# A minibinder against a Treponema SMI1/KNR4 family protein

Target sequence: MKRIYIDCIKHFHNRQRPNKILKDTVTSYYIEQGLSLPEGYHELIYDYSKIDINTVDDDMLACMYWDCPILSDEFICYCLPRFLIKVLEDGSDYCLFIRLNEFNFEELSYNDCNILLRLIKEMSVDEELIIENKGN

Starting binder sequence: MTKRELARRIVRKYVAEVPGFSPEEKEVLTDQKTDVLVKLPTDDPDELEAAARNYFRVRKKRAEAR

A model of the two together, with the target as the first chain:
């Protein structure tokens, strides 16, 4: 369990912050209808375009984790080392697990795809154990 | 009541005050954040409230810094 998390933290460490903040499905919903992106999403883009993942405090990190469902694949990969440390500390991986399963793996490099799929597989085992214990 | 019903009530209270979204968009945001809150490893209403309060507090703090 912890080994693949550590390997993934090392693999994604020190990546550059991407320009794309929101995932395509969020923005395309508005564009395809001829609608403007909500002001609240413009504000989120503004805030996240200037953070440094290595220096954000725990409150901000938790806030960013809550935004996983709307963040781009690229932005998730940028945050992933800090997100995985948070998961190892508090055990709350389900939001990240769901979001990682939504990745467009066809656009990832071989190495990125390989390590993320191994991470997802490990997370799926952990989530099955959590569900079984709650059911008892 | 279910954890989801509780989480939705908590989230909706905070979303009502978030600027930059229409009422329709606020319902989408409420659903998104309810899903997040339900996934936290706690059923304690006070811990769920504190988590939601912290998220929206940080969001408001960023808005004030802008």
């Amino acid at each position: 369990m912890k080994r693949i998390y550590i390997d993934c933290i090392k693999h994604f460490h020190n990546r550059q912050r991407p320009n794309k903040i929101l995932k395509d499905t969020v923005t395309s919903y508005y564009i395809e209808q001829g609608l403007s992106l909500p002001e609240g999403y413009h504000e989120l883009i503004y805030d996240y375009s200037k953070i440094d993942i290595n220096t954000v405090d725990d409150d901000m990190l938790a806030c960013m984790y809550w935004d996983c469902p709307i963040l781009s694949d690229e932005f998730i990969c940028y945050c992933l080392p800090r997100f995985l440390i948070k998961v190892l500390e508090d055990g709350s991986d389900y939001c990240l697990f769901i979001r990682l399963n939504e990745f467009n793996f066809e656009e990832l490099s071989y190495n990125d795809c390989n390590i993320l799929l191994r991470l997802i597989k490990e997370m799926s085992v952990d989530e099955e154990l959590i569900i079984e214990n709650k059911g008892n | 009541m279910t954890k989801r019903e509780l989480a939705r009530r908590i989230v909706r209270k905070y979303v009502a005050e978030v600027p930059g979204f229409s009422p329709e968009e606020k319902e989408v945001l409420t659903d998104q954040k309810t899903d997040v809150l339900v996934k936290l490893p706690t059923d304690d209403p006070d811990e769920l409230e504190a988590a939601a309060r912290n998220y929206f507090r940080v969001r408001k703090k960023r808005a004030e810094a802008r």

The site on this SMI1/KNR4 family protein was largely helical, with aromatic and acidic side chains side by side. The 66-residue binder faced it mainly through helices 2 and 3 and the loop after helix 1. All structures and binding outcomes here were computed, not measured.

Each trial was made on, and compared with, the best design so far, called the reference. Edits were carried forward only when they produced a new reference.

## Trial 1: P41K

The binder's loop residue P41 only grazed the target's S92. Lysine there was predicted to strengthen binding and entered the reference. It hydrogen-bonded to the target's G91 backbone and lay against S92 and I130, so its longer reach probably helped.

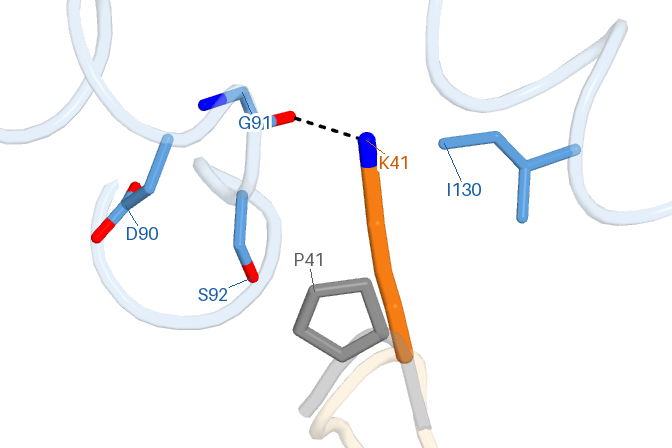
P41K near the target's G91, S92 and I130, with the old side chain gray, the new one orange and target residues blue. Throughout, dashed lines are the polar contacts of just the one model drawn; a bond that most other predictions lack is treated as absent in the text.

## Trial 2: F21Y and R62K

The binder's loop residue F21 rested on the target's P38, G40 and Y41. R62, in helix 3, touched the target's M60, formed a salt bridge with D47 and hydrogen-bonded to Y48. Predicted affinity was lower with both edits. Y21 kept only G40, K62 lost the polar bonds, and the binder's G20 lost its backbone hydrogen bonds. Either edit could have been responsible.

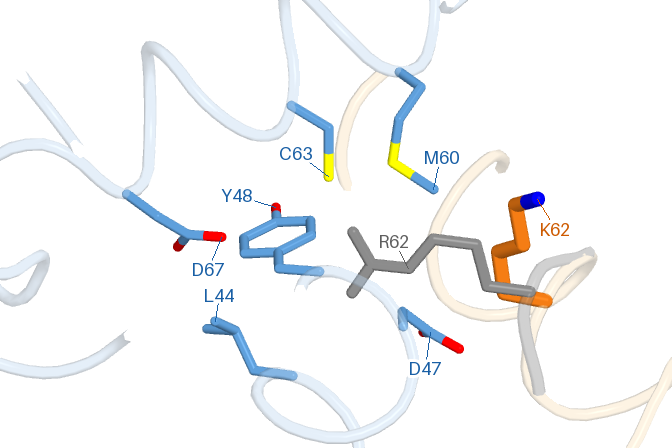
R62K with the target's D47, Y48 and M60.

## Trial 3: V58A

V58, in binder helix 3, lay against the target's D59, M60 and C63. Alanine left predicted affinity about the same, and valine stayed. A58 reached only D59, but the binder's R62 gained a salt bridge to the target's D67, perhaps compensating.

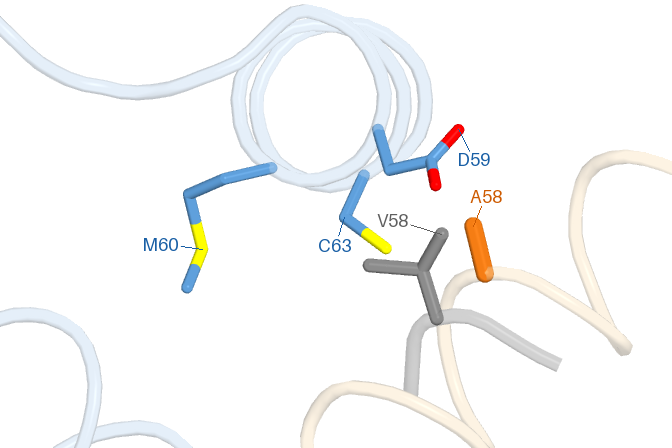
V58A beside the target's D59, M60 and C63.

## Trial 4: Y55F

Y55, in binder helix 3, sat against the target's C63, W66 and D67 and hydrogen-bonded to D67. Removing its hydroxyl was predicted to weaken binding greatly. No reliable bound arrangement emerged, suggesting that the hydrogen bond helped position the binder.

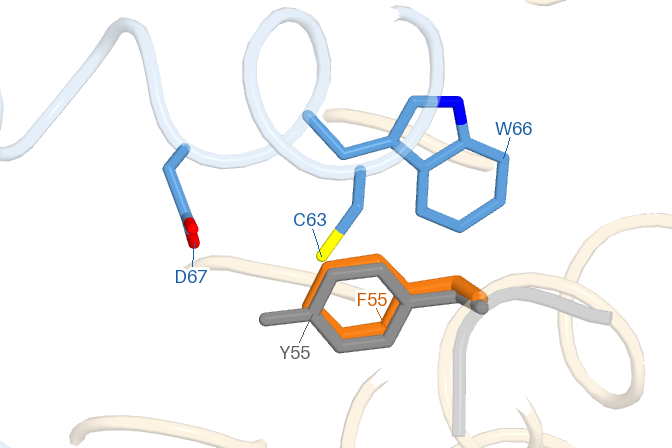
Y55F at the target's C63, W66 and D67.

## Trial 5: K39E and Y55F

The same tyrosine edit was paired with a charge reversal at K39, in binder helix 2, which touched the target's Y94. Predicted affinity was far lower. E39 touched the target's Y94 and C95, while F55 kept C63 and W66 but lost D67. The missing hydroxyl could have sufficed, given trial 4.

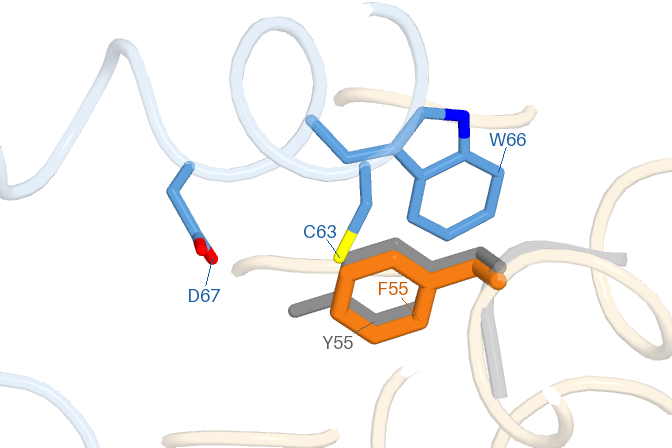
Y55F with the target's C63, W66 and D67.

## Trial 6: L37Q and A52P

The binder's L37, in helix 2, leaned on the target's W66, which A52, in helix 3, merely brushed. The pair was predicted to boost binding and joined the reference. Q37 kept the contact and added a hydrogen bond to W66, while P52 and the neighboring A51 settled against it. Fuller enclosure of the tryptophan plausibly helped, though this trial did not separate the edits.

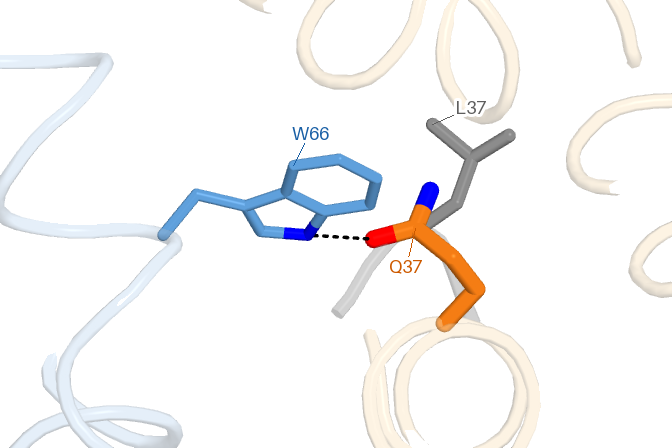
L37Q next to the target's W66.

## Trial 7: Y55K and R59E

The binder's Y55 still bonded to the target's D67, while R59, also in helix 3, touched the target's L44 and paired with D47. Together, the edits were predicted to diminish binding sharply. K55 formed a salt bridge with D67, but the binder's K33 lost its own, and E59 scarcely reached the target. The new bridge apparently could not offset losing the ring and reversing a charge.

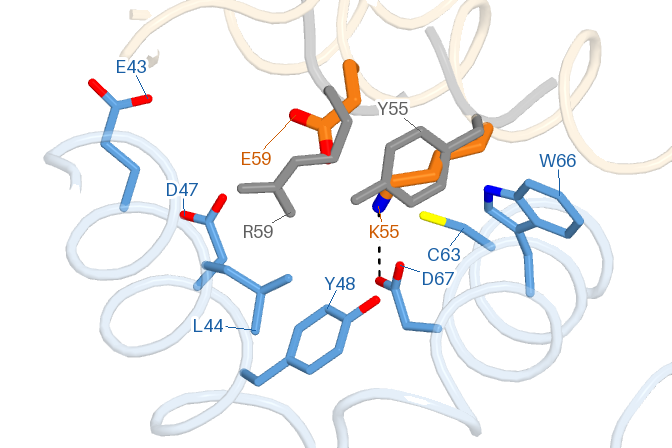
Y55K and R59E near the target's L44, D47, W66 and D67.

## Trial 8: R59E and R62V

Both binder arginines faced the target's D47, with R59 forming a salt bridge and R62 also touching M60. Replacing them gave much lower predicted affinity. E59 sat near the target's E43 and D47, and V62 lost M60. Repulsion between carboxylates probably contributed, alongside the loss of positive charge.

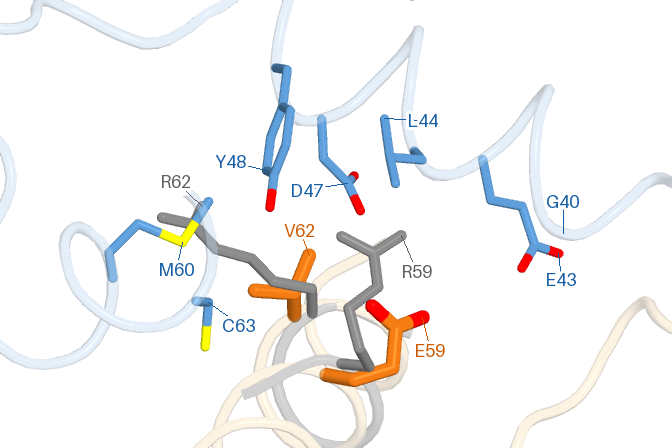
R59E and R62V with the target's E43, D47 and M60.

## Trial 9: L29M and K33I

In binder helix 2, L29 skimmed the target's Y41. K33 lay along the target's W66, hydrogen-bonded to its backbone and paired with D67. These edits were predicted to weaken binding substantially. M29 had no lasting contact, and I33 kept only the packing against W66. Losing the lysine's amine seemed the likelier cause, although it was not tested alone.

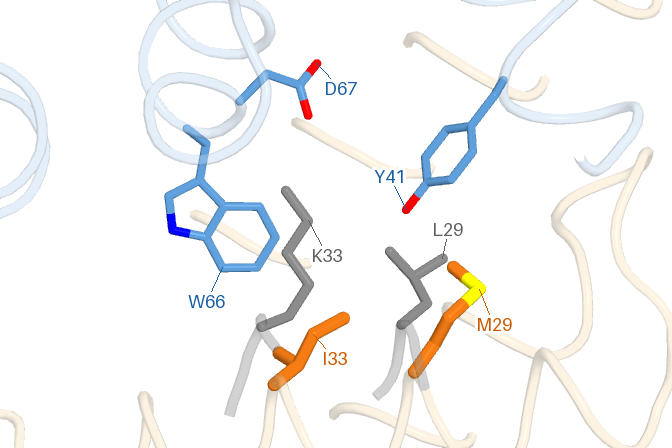
K33I and L29M near the target's Y41, W66 and D67.

## Trial 10: E25L and R62N

E25, in binder helix 2, touched the target's P38, and R62 spanned D47 and M60. Predicted affinity fell steeply with the pair. L25 reached the target's Y41 and I70 instead, while N62 lost M60. The binder's G20 and F21 also lost contacts, so both a displaced loop and the shorter, neutral residue at 62 may have mattered.

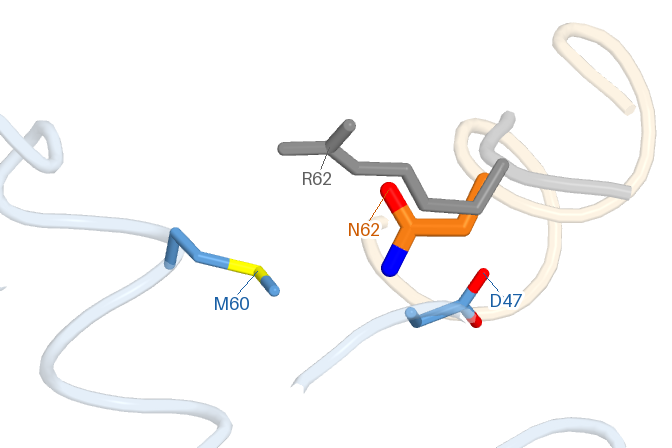
R62N beside the target's D47 and M60.

## Trial 11: V18A and K41L

The binder's loop residue V18 had no persistent target contact, while K41 now paired with the target's E127 and touched I130. The edits were predicted to strengthen binding greatly, and both entered the reference. L41 nestled among the target's D93, Y94, I130 and I131, with a backbone hydrogen bond to K134. Burying leucine in this largely hydrophobic patch probably outweighed the lost salt bridge. A18 remained off the interface, but an indirect contribution could not be excluded.

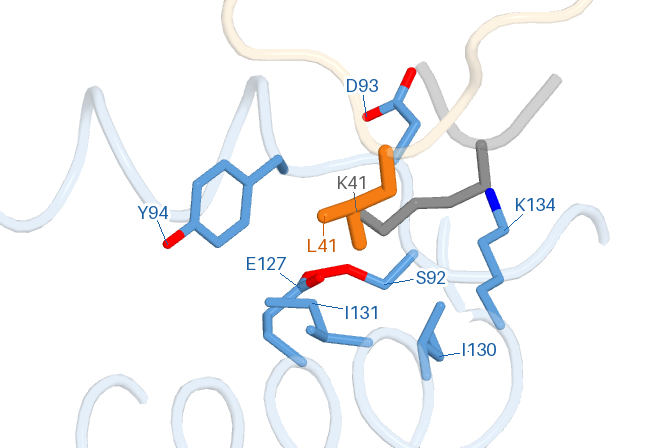
K41L among the target's D93, Y94, E127, I130, I131 and K134.

## Trial 12: P52I and F56L

P52 and F56, in binder helix 3, both pressed on the target's W66. Changing them was predicted to diminish binding markedly. Neither replacement held a steady contact, the binder shifted, and its Q37 lost the hydrogen bond to W66. Hydrophobicity without the matching shape apparently did not suffice.

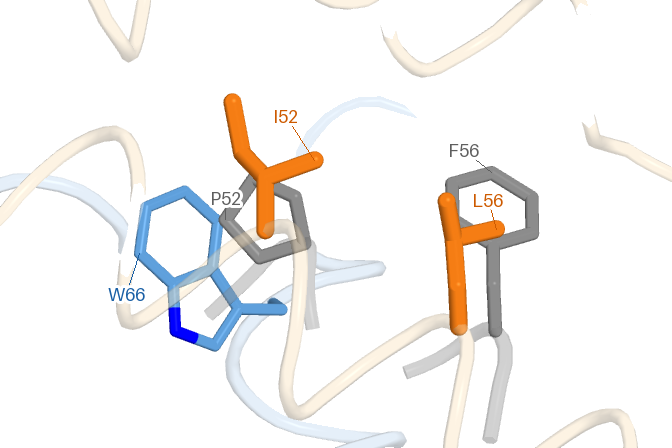
P52I and F56L by the target's W66.

## Trial 13: R66K

The binder's terminal R66 formed salt bridges with the target's E43 and D47. Lysine made little difference to predicted affinity, and arginine was retained. K66 touched the target's Y46 instead, suggesting that those bridges at the chain's end contributed little.

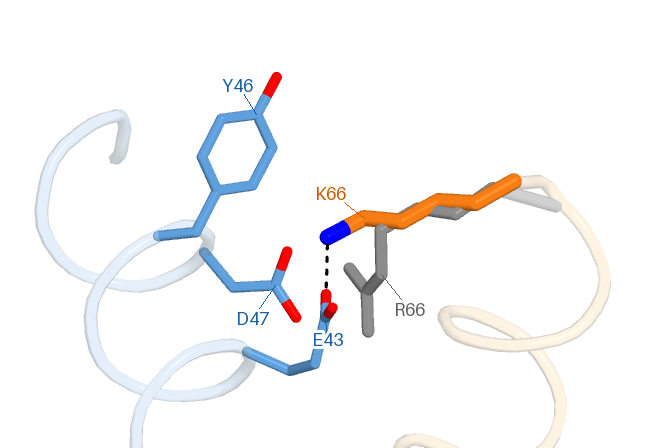
R66K near the target's E43, Y46 and D47.

## Trial 14: L40F and V58A

The binder's loop residue L40 touched the target's D93 and C95, and V58 touched C63. Predicted affinity was far lower for this pair. F40 moved onto the target's Y94, A58 hardly reached C63, and the binder's R57 and R59 lost salt bridges. Trial 3 pointed suspicion toward the bulky phenylalanine, although V58A had been tolerated in an earlier reference.

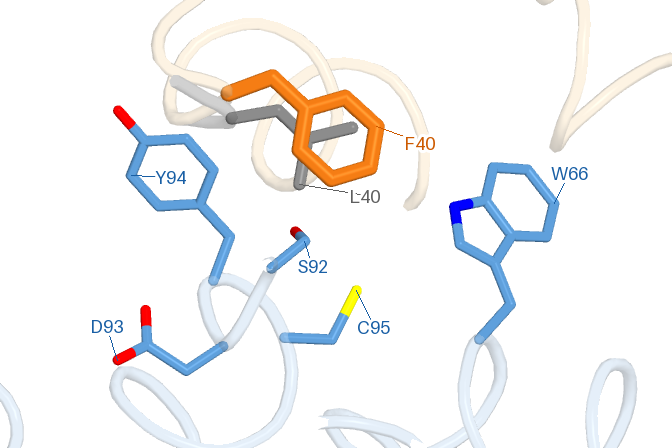
L40F with the target's D93, Y94 and C95.

## Trial 15: P52A

This edit restored the starting alanine where the binder's P52 met the target's W66. It was predicted to weaken binding greatly. A52 still touched W66, but the binder's Q37 lost its hydrogen bond there. Proline thus mattered in its own right, perhaps by shaping the helix around the tryptophan.

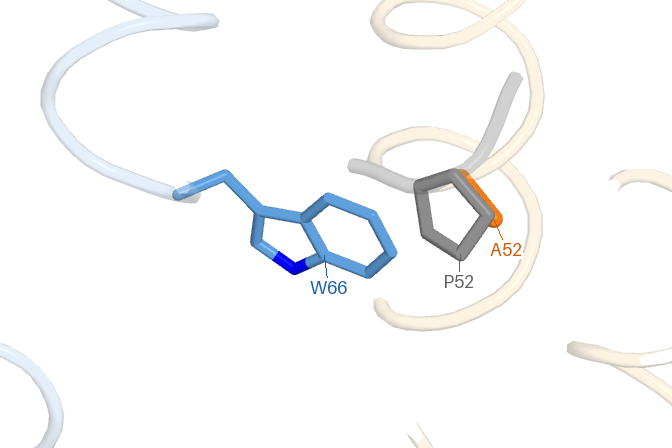
P52A against the target's W66.

## Trial 16: V36L

V36, in binder helix 2, rested on the target's P69. Leucine lowered predicted affinity. It additionally reached the target's W66 and C95, but the binder's Q32 lost contact with I70, and L41 with Y94. The extra bulk may have pushed other residues out of place.

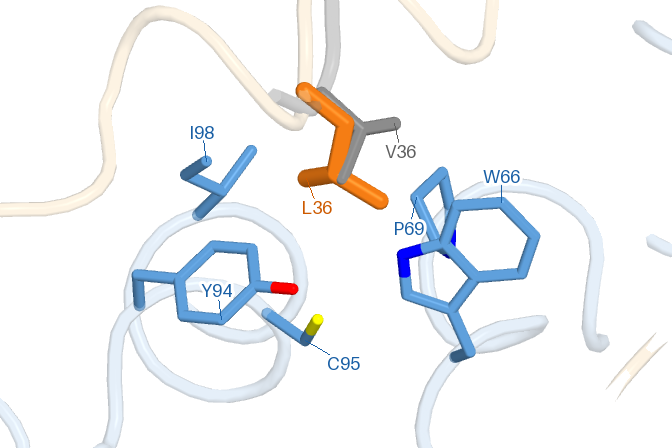
V36L among the target's W66, P69 and C95.

## Trial 17: L29P and V36I

In binder helix 2, L29 lightly touched the target's Y41 and V36 met P69. Together, the edits were predicted to diminish binding severely. The model found no dependable placement. Proline may have disrupted this helix, and the isoleucine's effect remained unresolved.

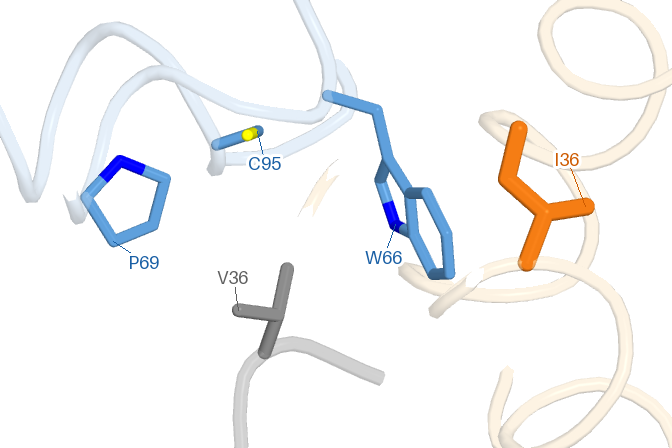
V36I laid onto the reference's pose, near the target's W66, P69 and C95.

## Trial 18: V58L

The binder's V58 sat against the target's C63. Predicted affinity was lower with leucine. L58 added contact with the target's M60, but the binder's N54 lost its hydrogen bond to the D59 backbone. Since alanine alone had been tolerated, limited room was a plausible explanation.

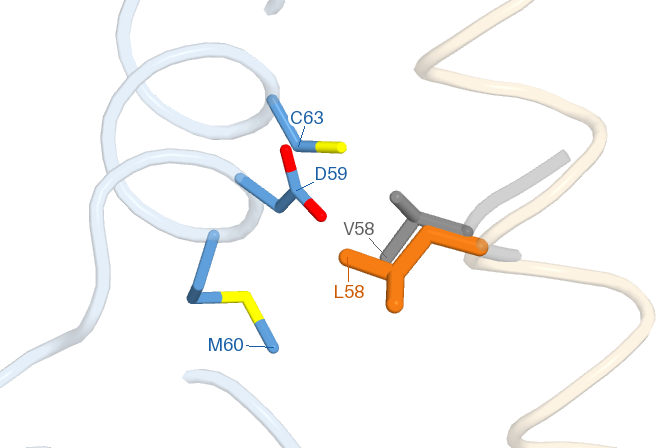
V58L beside the target's D59, M60 and C63.

## Trial 19: L41P and N54Y

The binder's L41 occupied the patch around the target's Y94 and I130, and N54, in helix 3, bonded to the D59 backbone. The pair was predicted to weaken binding considerably. P41 lost the target's D93 and I131. Y54 hydrogen-bonded to D59 and touched A62, but the binder's R57 lost its bridge to D59. Poorer filling of the patch probably contributed, though either edit could have hurt.

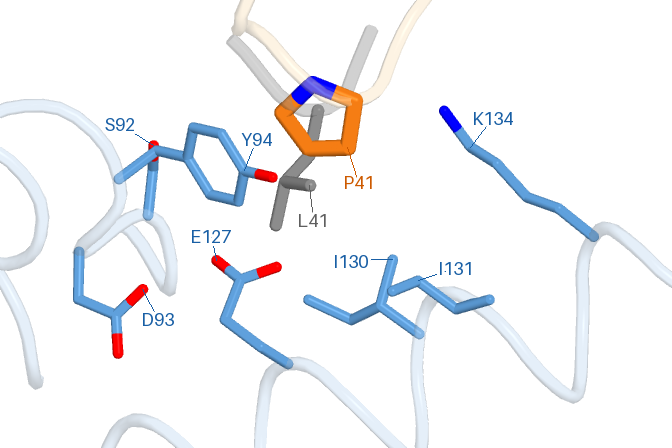
L41P with the target's D93, Y94, I130 and I131.

## The best design

The reference from trial 11 was best overall, with a confidently modelled interface and far higher predicted affinity than the start. It carried V18A, L37Q, A52P and P41L, the last reached by way of lysine.

Final sequence: MTKRELARRIVRKYVAEAPGFSPEEKEVLTDQKTDVQVKLLTDDPDELEAAPRNYFRVRKKRAEAR

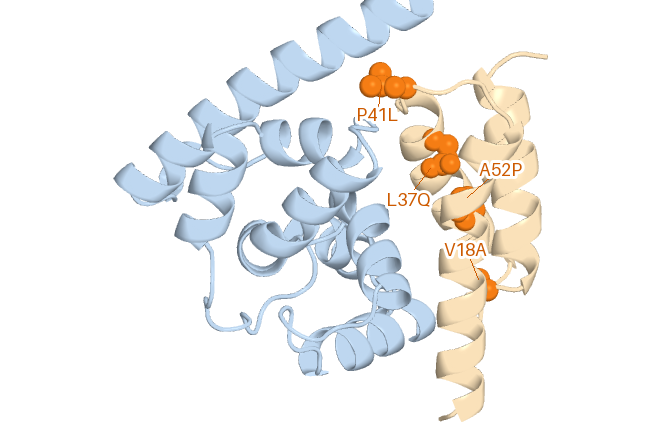
The whole final complex, with the target pale blue, the binder pale orange and side chains that differ from the start as orange spheres.

## What the target wanted

The predictions favored surrounding the target's W66 with the binder's K33, Q37, P52, Y55 and F56. Single edits supported proline at 52 and tyrosine at 55, whose hydroxyl bonded to the target's D67. They also favored modest side chains at binder positions 36 and 58, where leucine added contacts yet lowered predicted affinity.

Paired edits gave less direct support for leucine at binder position 41, against the target's Y94, I130 and I131, and for keeping L40 and the G20–F21 loop. They likewise favored arginines at 59 and 62, facing the target's acidic D47, whereas the binder's terminal salt bridges appeared dispensable.

The changes to avoid, on these predictions, were removing the binder's Y55 hydroxyl, replacing P52, enlarging V36 or V58 and, more tentatively, placing an acid at 59, a nonpolar residue at 33 or a proline within helix 2.